Scientist: The target is a bacterial DUF4143 domain-containing protein: MCHFLSDVEGYKTDLHFLRDVEGREVDFLVTENRRPWFAVEVKAGSKEVSKNLTYFGQRLEIPFRYQVVSEKDVDIRKDTVRIISLDRFLVSLV

The starting nanobody, numbered sequentially along the chain, is: DVQLQASGGGSVQAGGSLRLSCVASQNILTLLMMGWYRQVPGSQRERVALILGPRIFYAGSVEGRFTISRDNAKNSIYLQMNNLKPEDSAVYYCRALRFRAYWGQGTQVTVSS

Predicted starting complex, target first:
């Protein structure tokens, strides 16, 4: 079961926690006008693509999928996921 | 616009503690990120601690000594700074991110030997 925790009304975007009944999790999903926009999974490393991010990305048709890592100067694409350093990710949002 | 009001700075001896507070003018649950940055004269602002969704990040230089926390009912975040060192002296800024970056005014932290 996916649990969506809407934390604010009245704006274009909402932030949601993703978890299903089998315990798969992604740290959060951002929606725009209730439509999936991007999802974020925080990982220690960049070697393996998050299986849960791939899974939810496909099932919820999430167009942008970010694996955010603490390693510096990372910005690569593996499959449908962009693996990116935290500071680069924060710059890309502004 | 989101307005951010930071407070709690001051002077303290090395080894001491301070707690910074930042209150937002809007519901912080609508914010993608809130956090603390710091700046010494002549340098760029550097990330100290932040909350991004459900995740928390610390700069390596403060990990284990600083704790960021959130109080949703008060629209506030806090930075508990323990075991302060002279190199922690800086102006500390609260930051929020929604569709653009918002900065609070700085609060000076001075740690003397």
């Amino acid at each position: 079961m996916c649990h969506f925790l809407s934390d604010v009304e009245g704006y274009k975007t909402d932030l949601h926690f993703l978890r299903d009944v089998e315990g798969r999790e992604v740290d959060f999903l951002v929606t725009e006008n209730r439509r999936p926009w991007f999802a974020v999974e925080v990982k220690a490393g960049s070697k393996e693509v998050s299986k849960n991010l791939t899974y939810f990305g496909q099932r919820l048709e999430i167009p942008f999928r970010y694996q955010v890592v603490s390693e510096k100067d990372v910005d690569i694409r593996k499959d449908t996921v962009r693996i990116i350093s935290l500071d680069r990710f924060l710059v890309s949002l502004v | 616009d989101v307005q951010l009001q930071a407070s709690g700075g001051g002077s303290v001896q090395a080894g001491g503690s301070l707690r910074l507070s930042c209150v937002a003018s809007q519901n912080i649950l609508t914010l993608l990120m809130m956090g603390w940055y710091r700046q010494v004269p002549g340098s760029q602002r550097e990330r100290v601690a932040l909350i991004l969704g459900p995740r928390i990040f610390y700069a390596g230089s403060v990990e284990g000594r600083f704790t960021i926390s959130r109080d949703n009912a008060k629209n506030s975040i806090y930075l508990q700074m323990n075991n302060l060192k002279p190199e922690d002296s800086a102006v500390y800024y609260c930051r929020a991110l929604r569709f653009r970056a918002y900065w609070g005014q700085g609060t000076q932290v001075t740690v003397s030997s």

All structures and outcomes here are model predictions, with no experimental measurement behind them.

Which better describes the L97I + F99K candidate: a stronger predicted binder than the starting design, or a weaker one?

Colleague: A stronger one, so it becomes the parent, the design later swaps build on. In CDR3, L97 rested against target L93, whereas I97 only grazes target L90. F99 lay against target T13, and K99 finds no lasting partner. These thinner contacts don't explain the gain.

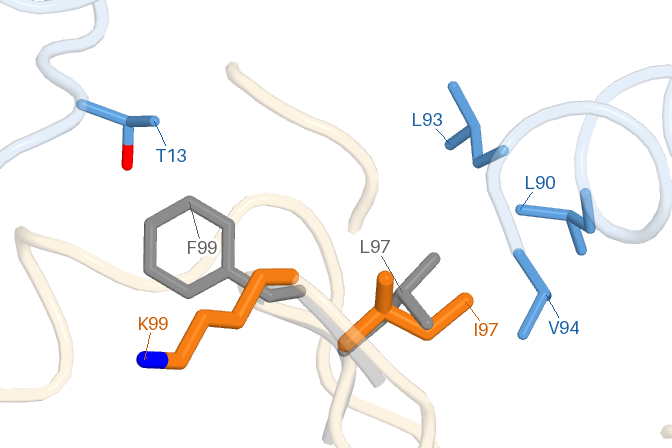
L97I and F99K near target T13, L90, L93 and V94, with old side chains gray, new ones orange and target residues blue. Only one of the repeated predictions is pictured each time, with dashes for its possible hydrogen bonds; the text goes by what most predictions agree on, which may be fewer bonds.

Scientist: Is G53I + R55F expected to enhance affinity or reduce it?

Colleague: It's expected to reduce it greatly, so the parent stays. No reliable bound arrangement emerges. In CDR2, R55 lay against target D27 and V42 and formed a salt bridge with D27, which phenylalanine cannot do. Isoleucine may also crowd the spot where G53 skimmed target L15 and F28.

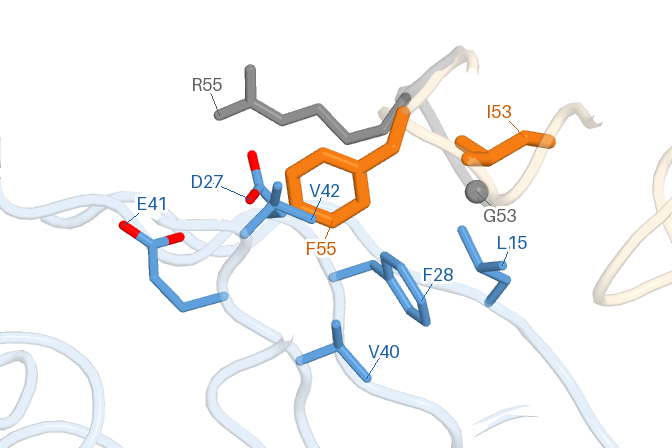
G53I and R55F overlaid on the parent's pose, near target L15, D27, F28 and V42.

Scientist: Suppose R98K + A101D were present. Would the predicted binding be poorer?

Colleague: No, better, and both swaps carry forward. In CDR3, R98 brushed target Y11, while K98 has no steady contact. D101 settles against target V94, which alanine hardly reached. Binder I97 now presses on target L90, though binder L32 loses target F28 and F38. The closer fit at L90 and V94 may outweigh that loss.

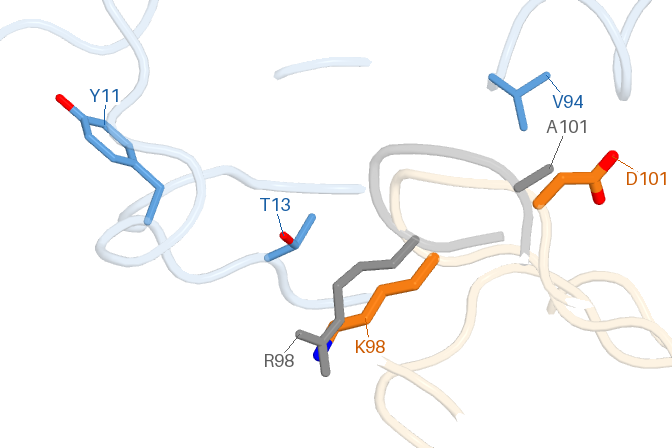
R98K and A101D beside target Y11, T13 and V94.

Scientist: I only have budget for variants predicted to improve binding. Does F57Y + D101E qualify?

Colleague: It doesn't; predicted binding goes down, and we keep the parent. Y57 in CDR2 meets target V42 and L86 as phenylalanine did, E101 keeps target V94, and binder L32 even regains target F38. The contacts leave the drop unexplained, although tyrosine's hydroxyl could be awkward beside nonpolar side chains.

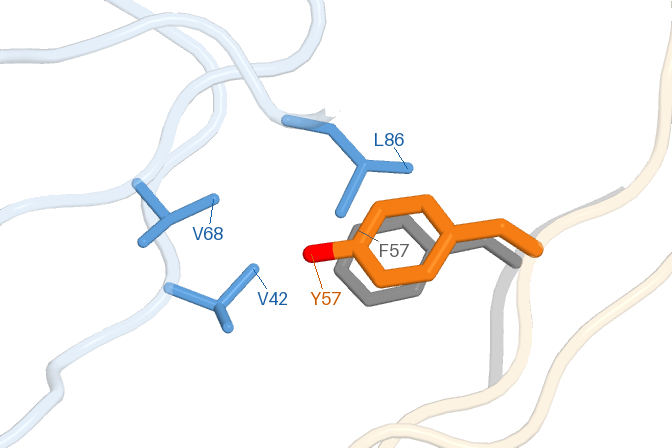
F57Y beside target V42, V68 and L86.

Scientist: Evaluate T30N + L32F + M33A: better binder, worse binder, or equivalent?

Colleague: Better in the prediction, and this is the new parent. All three lie in CDR1. T30 had no stable partner, but N30 hydrogen-bonds to the backbone of target L15. Where L32 reached just target L93, F32 spans target V30, W37, F38 and L93, a hydrophobic patch well suited to a broad ring.

A33 largely gives up methionine's contact with target L90, while binder L50 gains target L86 and L90, and binder P54 loses target F28. The ring is an appealing explanation, but the three swaps can't be credited separately.

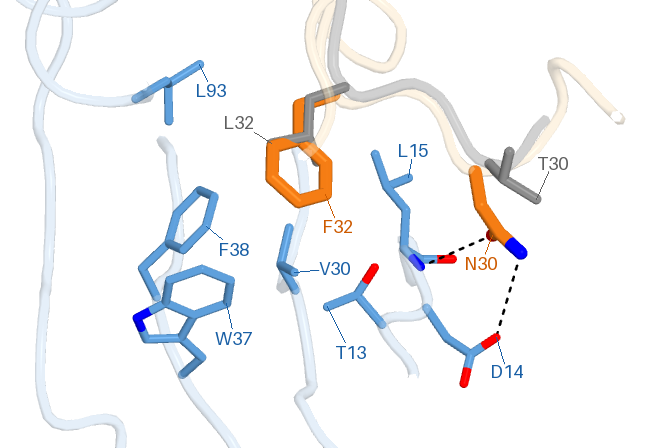
T30N and L32F among target L15, V30, W37, F38 and L93.

Scientist: Is L50F + F57L + K99P modelled as stronger or weaker than the parent?

Colleague: Much weaker, so it's set aside. In CDR2, F50 keeps target L90 but loses L86, and L57 leaves target V42 and scarcely reaches L86. In this parent, K99 lies along target Y11 and W37 and forms a salt bridge with target E32; proline retains only W37.

Binder F32 and P54 pick up target F28, but binder F32, L52 and D101 lose target W37, F89 and V94, respectively. The fit seems to suffer across the site.

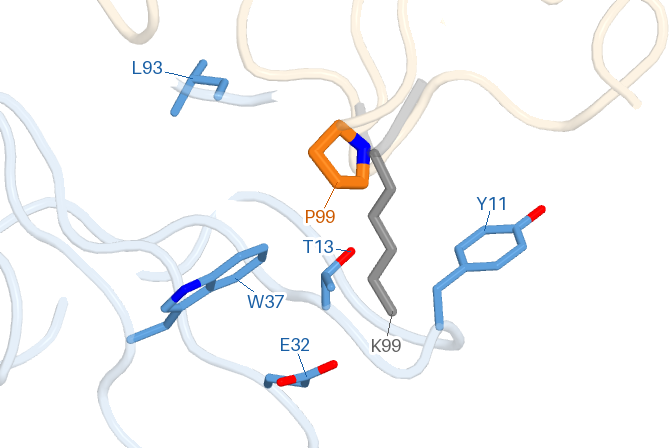
K99P beside target Y11, W37 and E32.

Scientist: Would you expect N30R + D101N to raise affinity or lower it?

Colleague: Neither; predicted affinity is about the same, and the parent stands. R30 trades the hydrogen bond to target L15 for a glancing touch on target D14, and N101 eases away from target V94. That suggests neither original contact is essential.

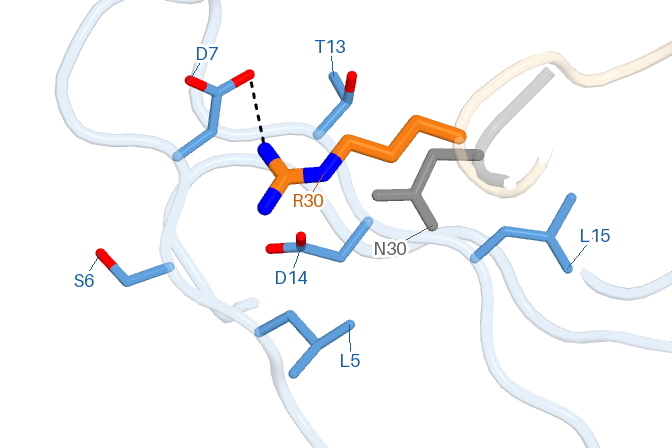
N30R near target T13, D14 and L15.

Scientist: With F32D + R95L, would the model see a poorer binder?

Colleague: Yes, far poorer, with no convincing placement on the target, so neither swap is kept. R95, in CDR3, only skimmed target L90. The likelier problem is aspartate replacing the ring against target V30, W37, F38 and L93, since burying a charge among nonpolar groups is costly.

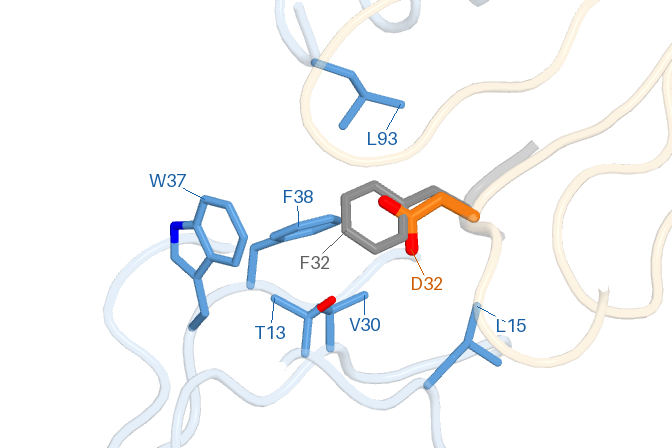
F32D overlaid on the parent's pose, among target V30, W37, F38 and L93.

Scientist: Does N30W + F57S earn a place in a budget reserved for predicted gains?

Colleague: No; computed binding falls sharply, and the parent remains. The model can't settle on a complex. Tryptophan replaces the asparagine that bonded to target L15, and serine is too small and polar to cover target V42 and L86 as F57 did. Since R30 was tolerated, I suspect the lost ring more, though tryptophan's bulk could contribute.

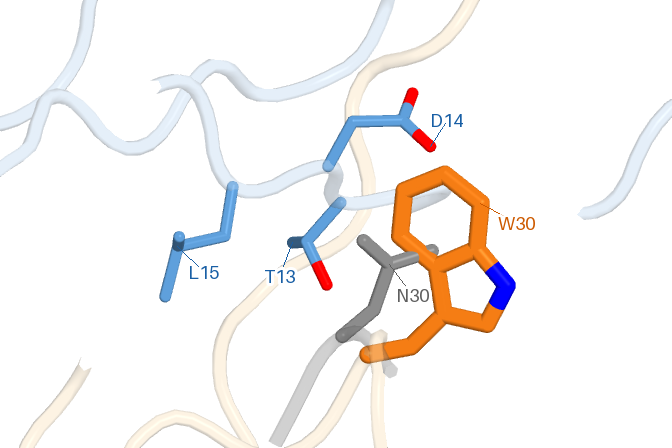
N30W overlaid on the parent's pose, near target T13, D14 and L15.

Scientist: How does F57W + R95Q come out: better, worse, or equivalent?

Colleague: Far worse by prediction, so we stay with the parent. W57 holds target L86 but loses V42, and Q95 drops arginine's faint touch on target L90, although binder P54 regains target F28. A bigger ring need not cover more, so shape may matter at 57. R95 could also have a structural role these contacts miss.

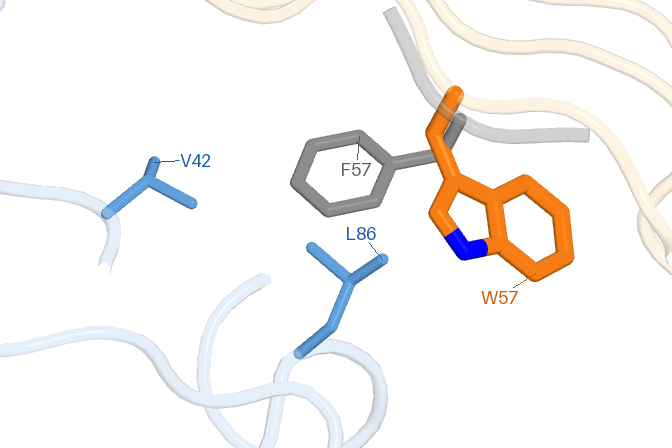
F57W beside target V42 and L86.

Scientist: Is the predicted binding of N30T + A33L + K99F stronger or weaker?

Colleague: Far weaker, and the parent is unchanged. T30 loses the bond to target L15 and just brushes target T13. F99 meets target T13 and W37 but forfeits Y11 and the E32 salt bridge. L33 presses on target L90, while binder L50 loses both L86 and L90, perhaps displaced by the larger residue. Binder F32 also loses target W37, and new contacts from binder P54 to target F28 and binder I97 to target V94 apparently don't compensate.

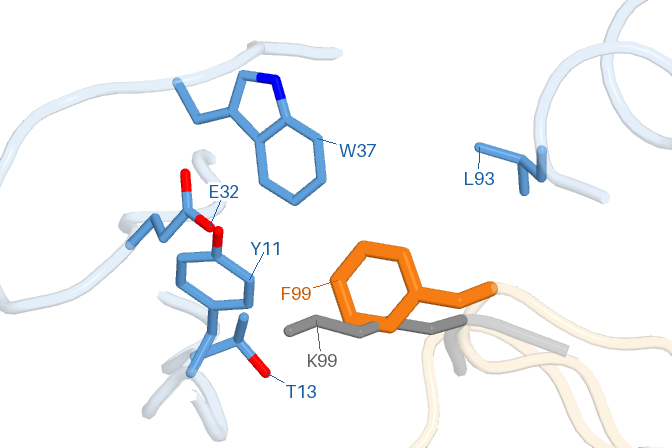
K99F beside target Y11, T13, E32 and W37.

Scientist: Should F32S + R55H + K98T be expected to enhance affinity or reduce it?

Colleague: The expectation is a large reduction, with no dependable binding geometry, so none carries forward. K98 only grazed target T13, but the other swaps remove substantial contacts. Serine can't cover the hydrophobic patch around target W37 and F38, and histidine, shorter and mostly neutral, is a poor substitute for arginine opposite target D27.

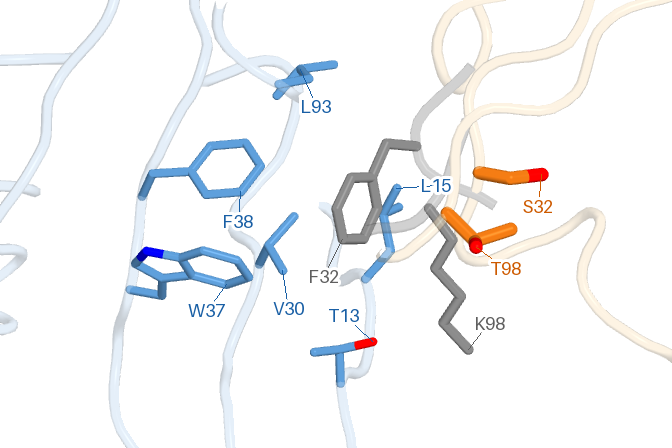
F32S and K98T overlaid on the parent's pose, near target T13, V30, W37, F38 and L93.

Scientist: If we introduce L52N + G53F, does modelled binding get poorer?

Colleague: Yes, much poorer, and we keep the parent. The candidate finds no credible position on the target. In CDR2, L52 nestled against target F28 and F89, rings that suit leucine better than a polar amide. G53 lightly touched F28, and phenylalanine may not fit there, or may disturb a loop shape that needs glycine.

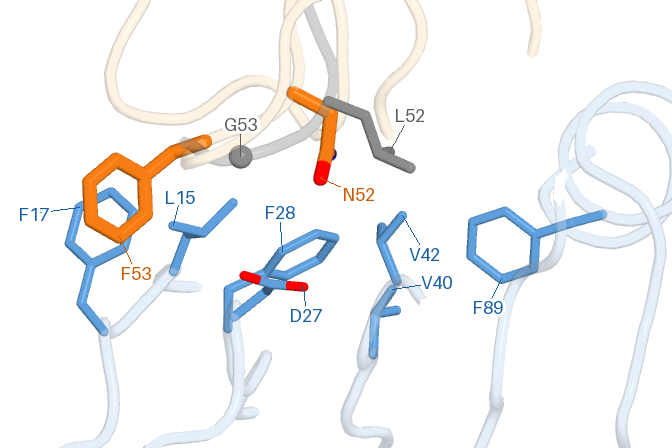
L52N and G53F overlaid on the parent's pose, near target L15, F28 and F89.

Scientist: Would L52F + F57G qualify for my budget on predicted binding?

Colleague: It wouldn't; the prediction drops steeply, so the parent holds. The binding arrangement is too uncertain to read new contacts from. F52 is still hydrophobic but may be too bulky against target F28 and F89, while glycine leaves no side chain to cover target V42 and L86.

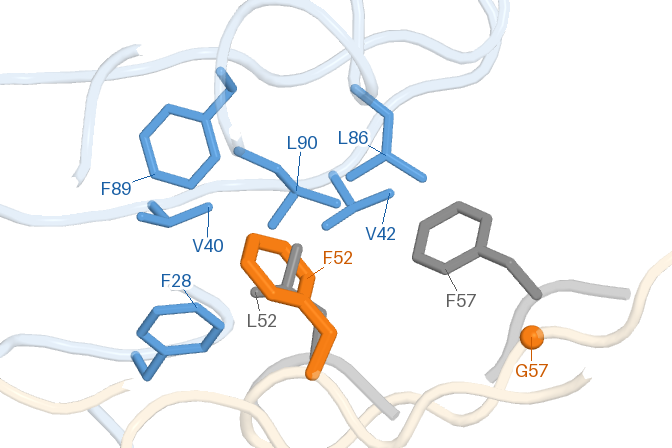
L52F and F57G near target F28, V42, L86 and F89.

Scientist: What's the verdict on L31M + F57N: better, worse, or equivalent?

Colleague: Predicted to be worse, so it isn't adopted. M31, in CDR1, skims target L15 just as leucine did. N57 keeps target L86 but loses V42, which points to the smaller, polar side chain as the likely cost.

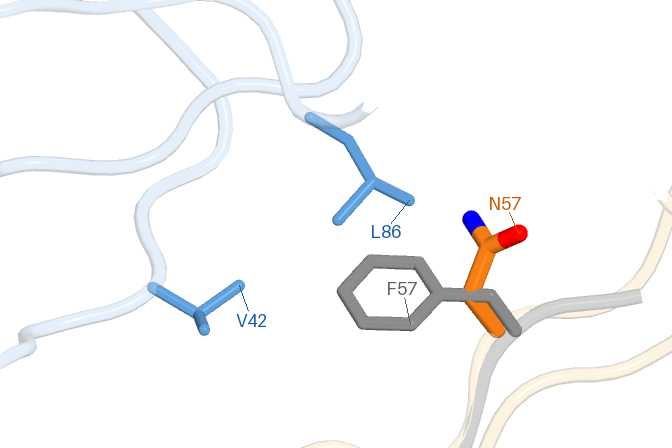
F57N beside target V42 and L86.

Scientist: Does R55G + F57R + D101Y give a stronger or weaker predicted binder?

Colleague: A far weaker one, with no trustworthy complex, and the parent stays. Glycine removes R55's salt bridge to target D27 and its contact with V42. Arginine brings a charge to where F57 covered target V42 and L86, and bulky tyrosine replaces the aspartate against target V94. Any of these could contribute.

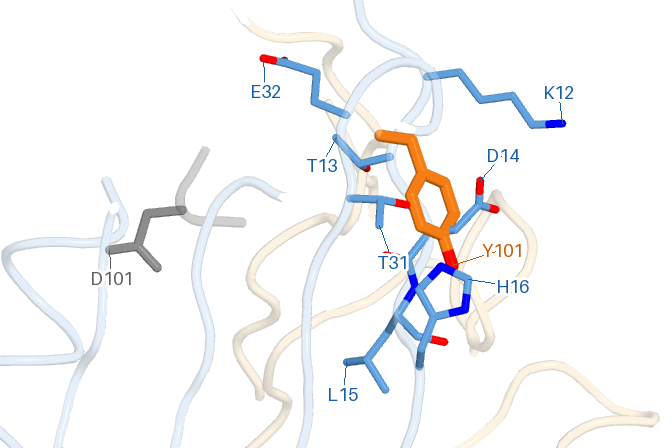
D101Y overlaid on the parent's pose, with target T13, D14, L15 and E32 among the residues drawn.

Scientist: Is N30V + L52V expected to be affinity-enhancing or affinity-reducing?

Colleague: Expected to be strongly reducing, so it's dropped. Binder V30 loses the hydrogen bond to target L15 and finds no replacement. The shorter V52 keeps target F28 but not F89, and binder L50 slips off target L86. As the hydrogen bond seemed dispensable earlier, the looser hydrophobic packing is the likelier cause.

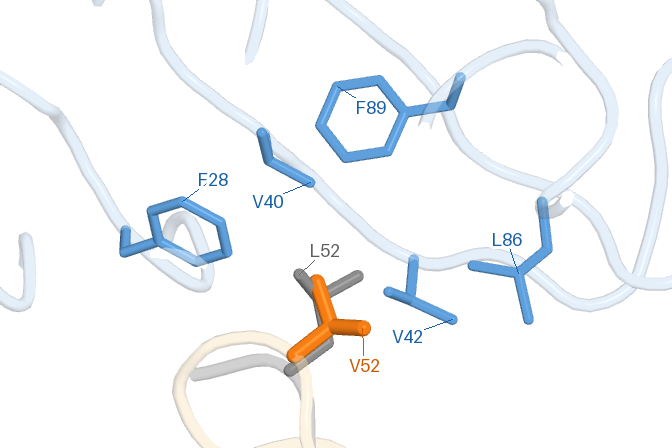
L52V near target F28, L86 and F89.

Scientist: Which design is best overall?

Colleague: The one carrying T30N + L32F + M33A + L97I + R98K + F99K + A101D. It's predicted to bind far better than the start, and its interface is modelled with confidence.

Its sequence is: DVQLQASGGGSVQAGGSLRLSCVASQNILNLFAMGWYRQVPGSQRERVALILGPRIFYAGSVEGRFTISRDNAKNSIYLQMNNLKPEDSAVYYCRAIKKRDYWGQGTQVTVSS

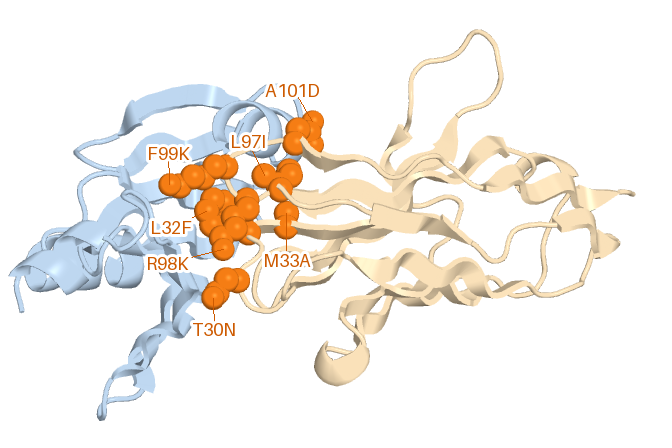
The final complex, with the target pale blue, the binder pale orange and side chains that differ from the start as orange spheres.

Scientist: What does this target want from a binder?

Colleague: The predictions favor well-fitted hydrophobic side chains, though the swaps always came in groups, so each preference is an inference. Binder F32 covers target V30, W37, F38 and L93. Binder L52 meets target F28 and F89, and binder F57 spans target V42 and L86. Binder L50 and I97 share target L90, perhaps helped by a small residue at binder position 33.

Alongside that packing, the favored design pairs positive charges with target acids: R55 with D27, K99 with E32, and framework R47, which was never varied, with D87. Binder positions 30 and 101 look more forgiving.

The predictions argue against small or charged residues at binder position 32, bulk at 53, and giving up R55 or K99. They also favor keeping leucine at 52 and phenylalanine at 57, where even similar hydrophobic replacements appeared only in candidates predicted to bind more weakly.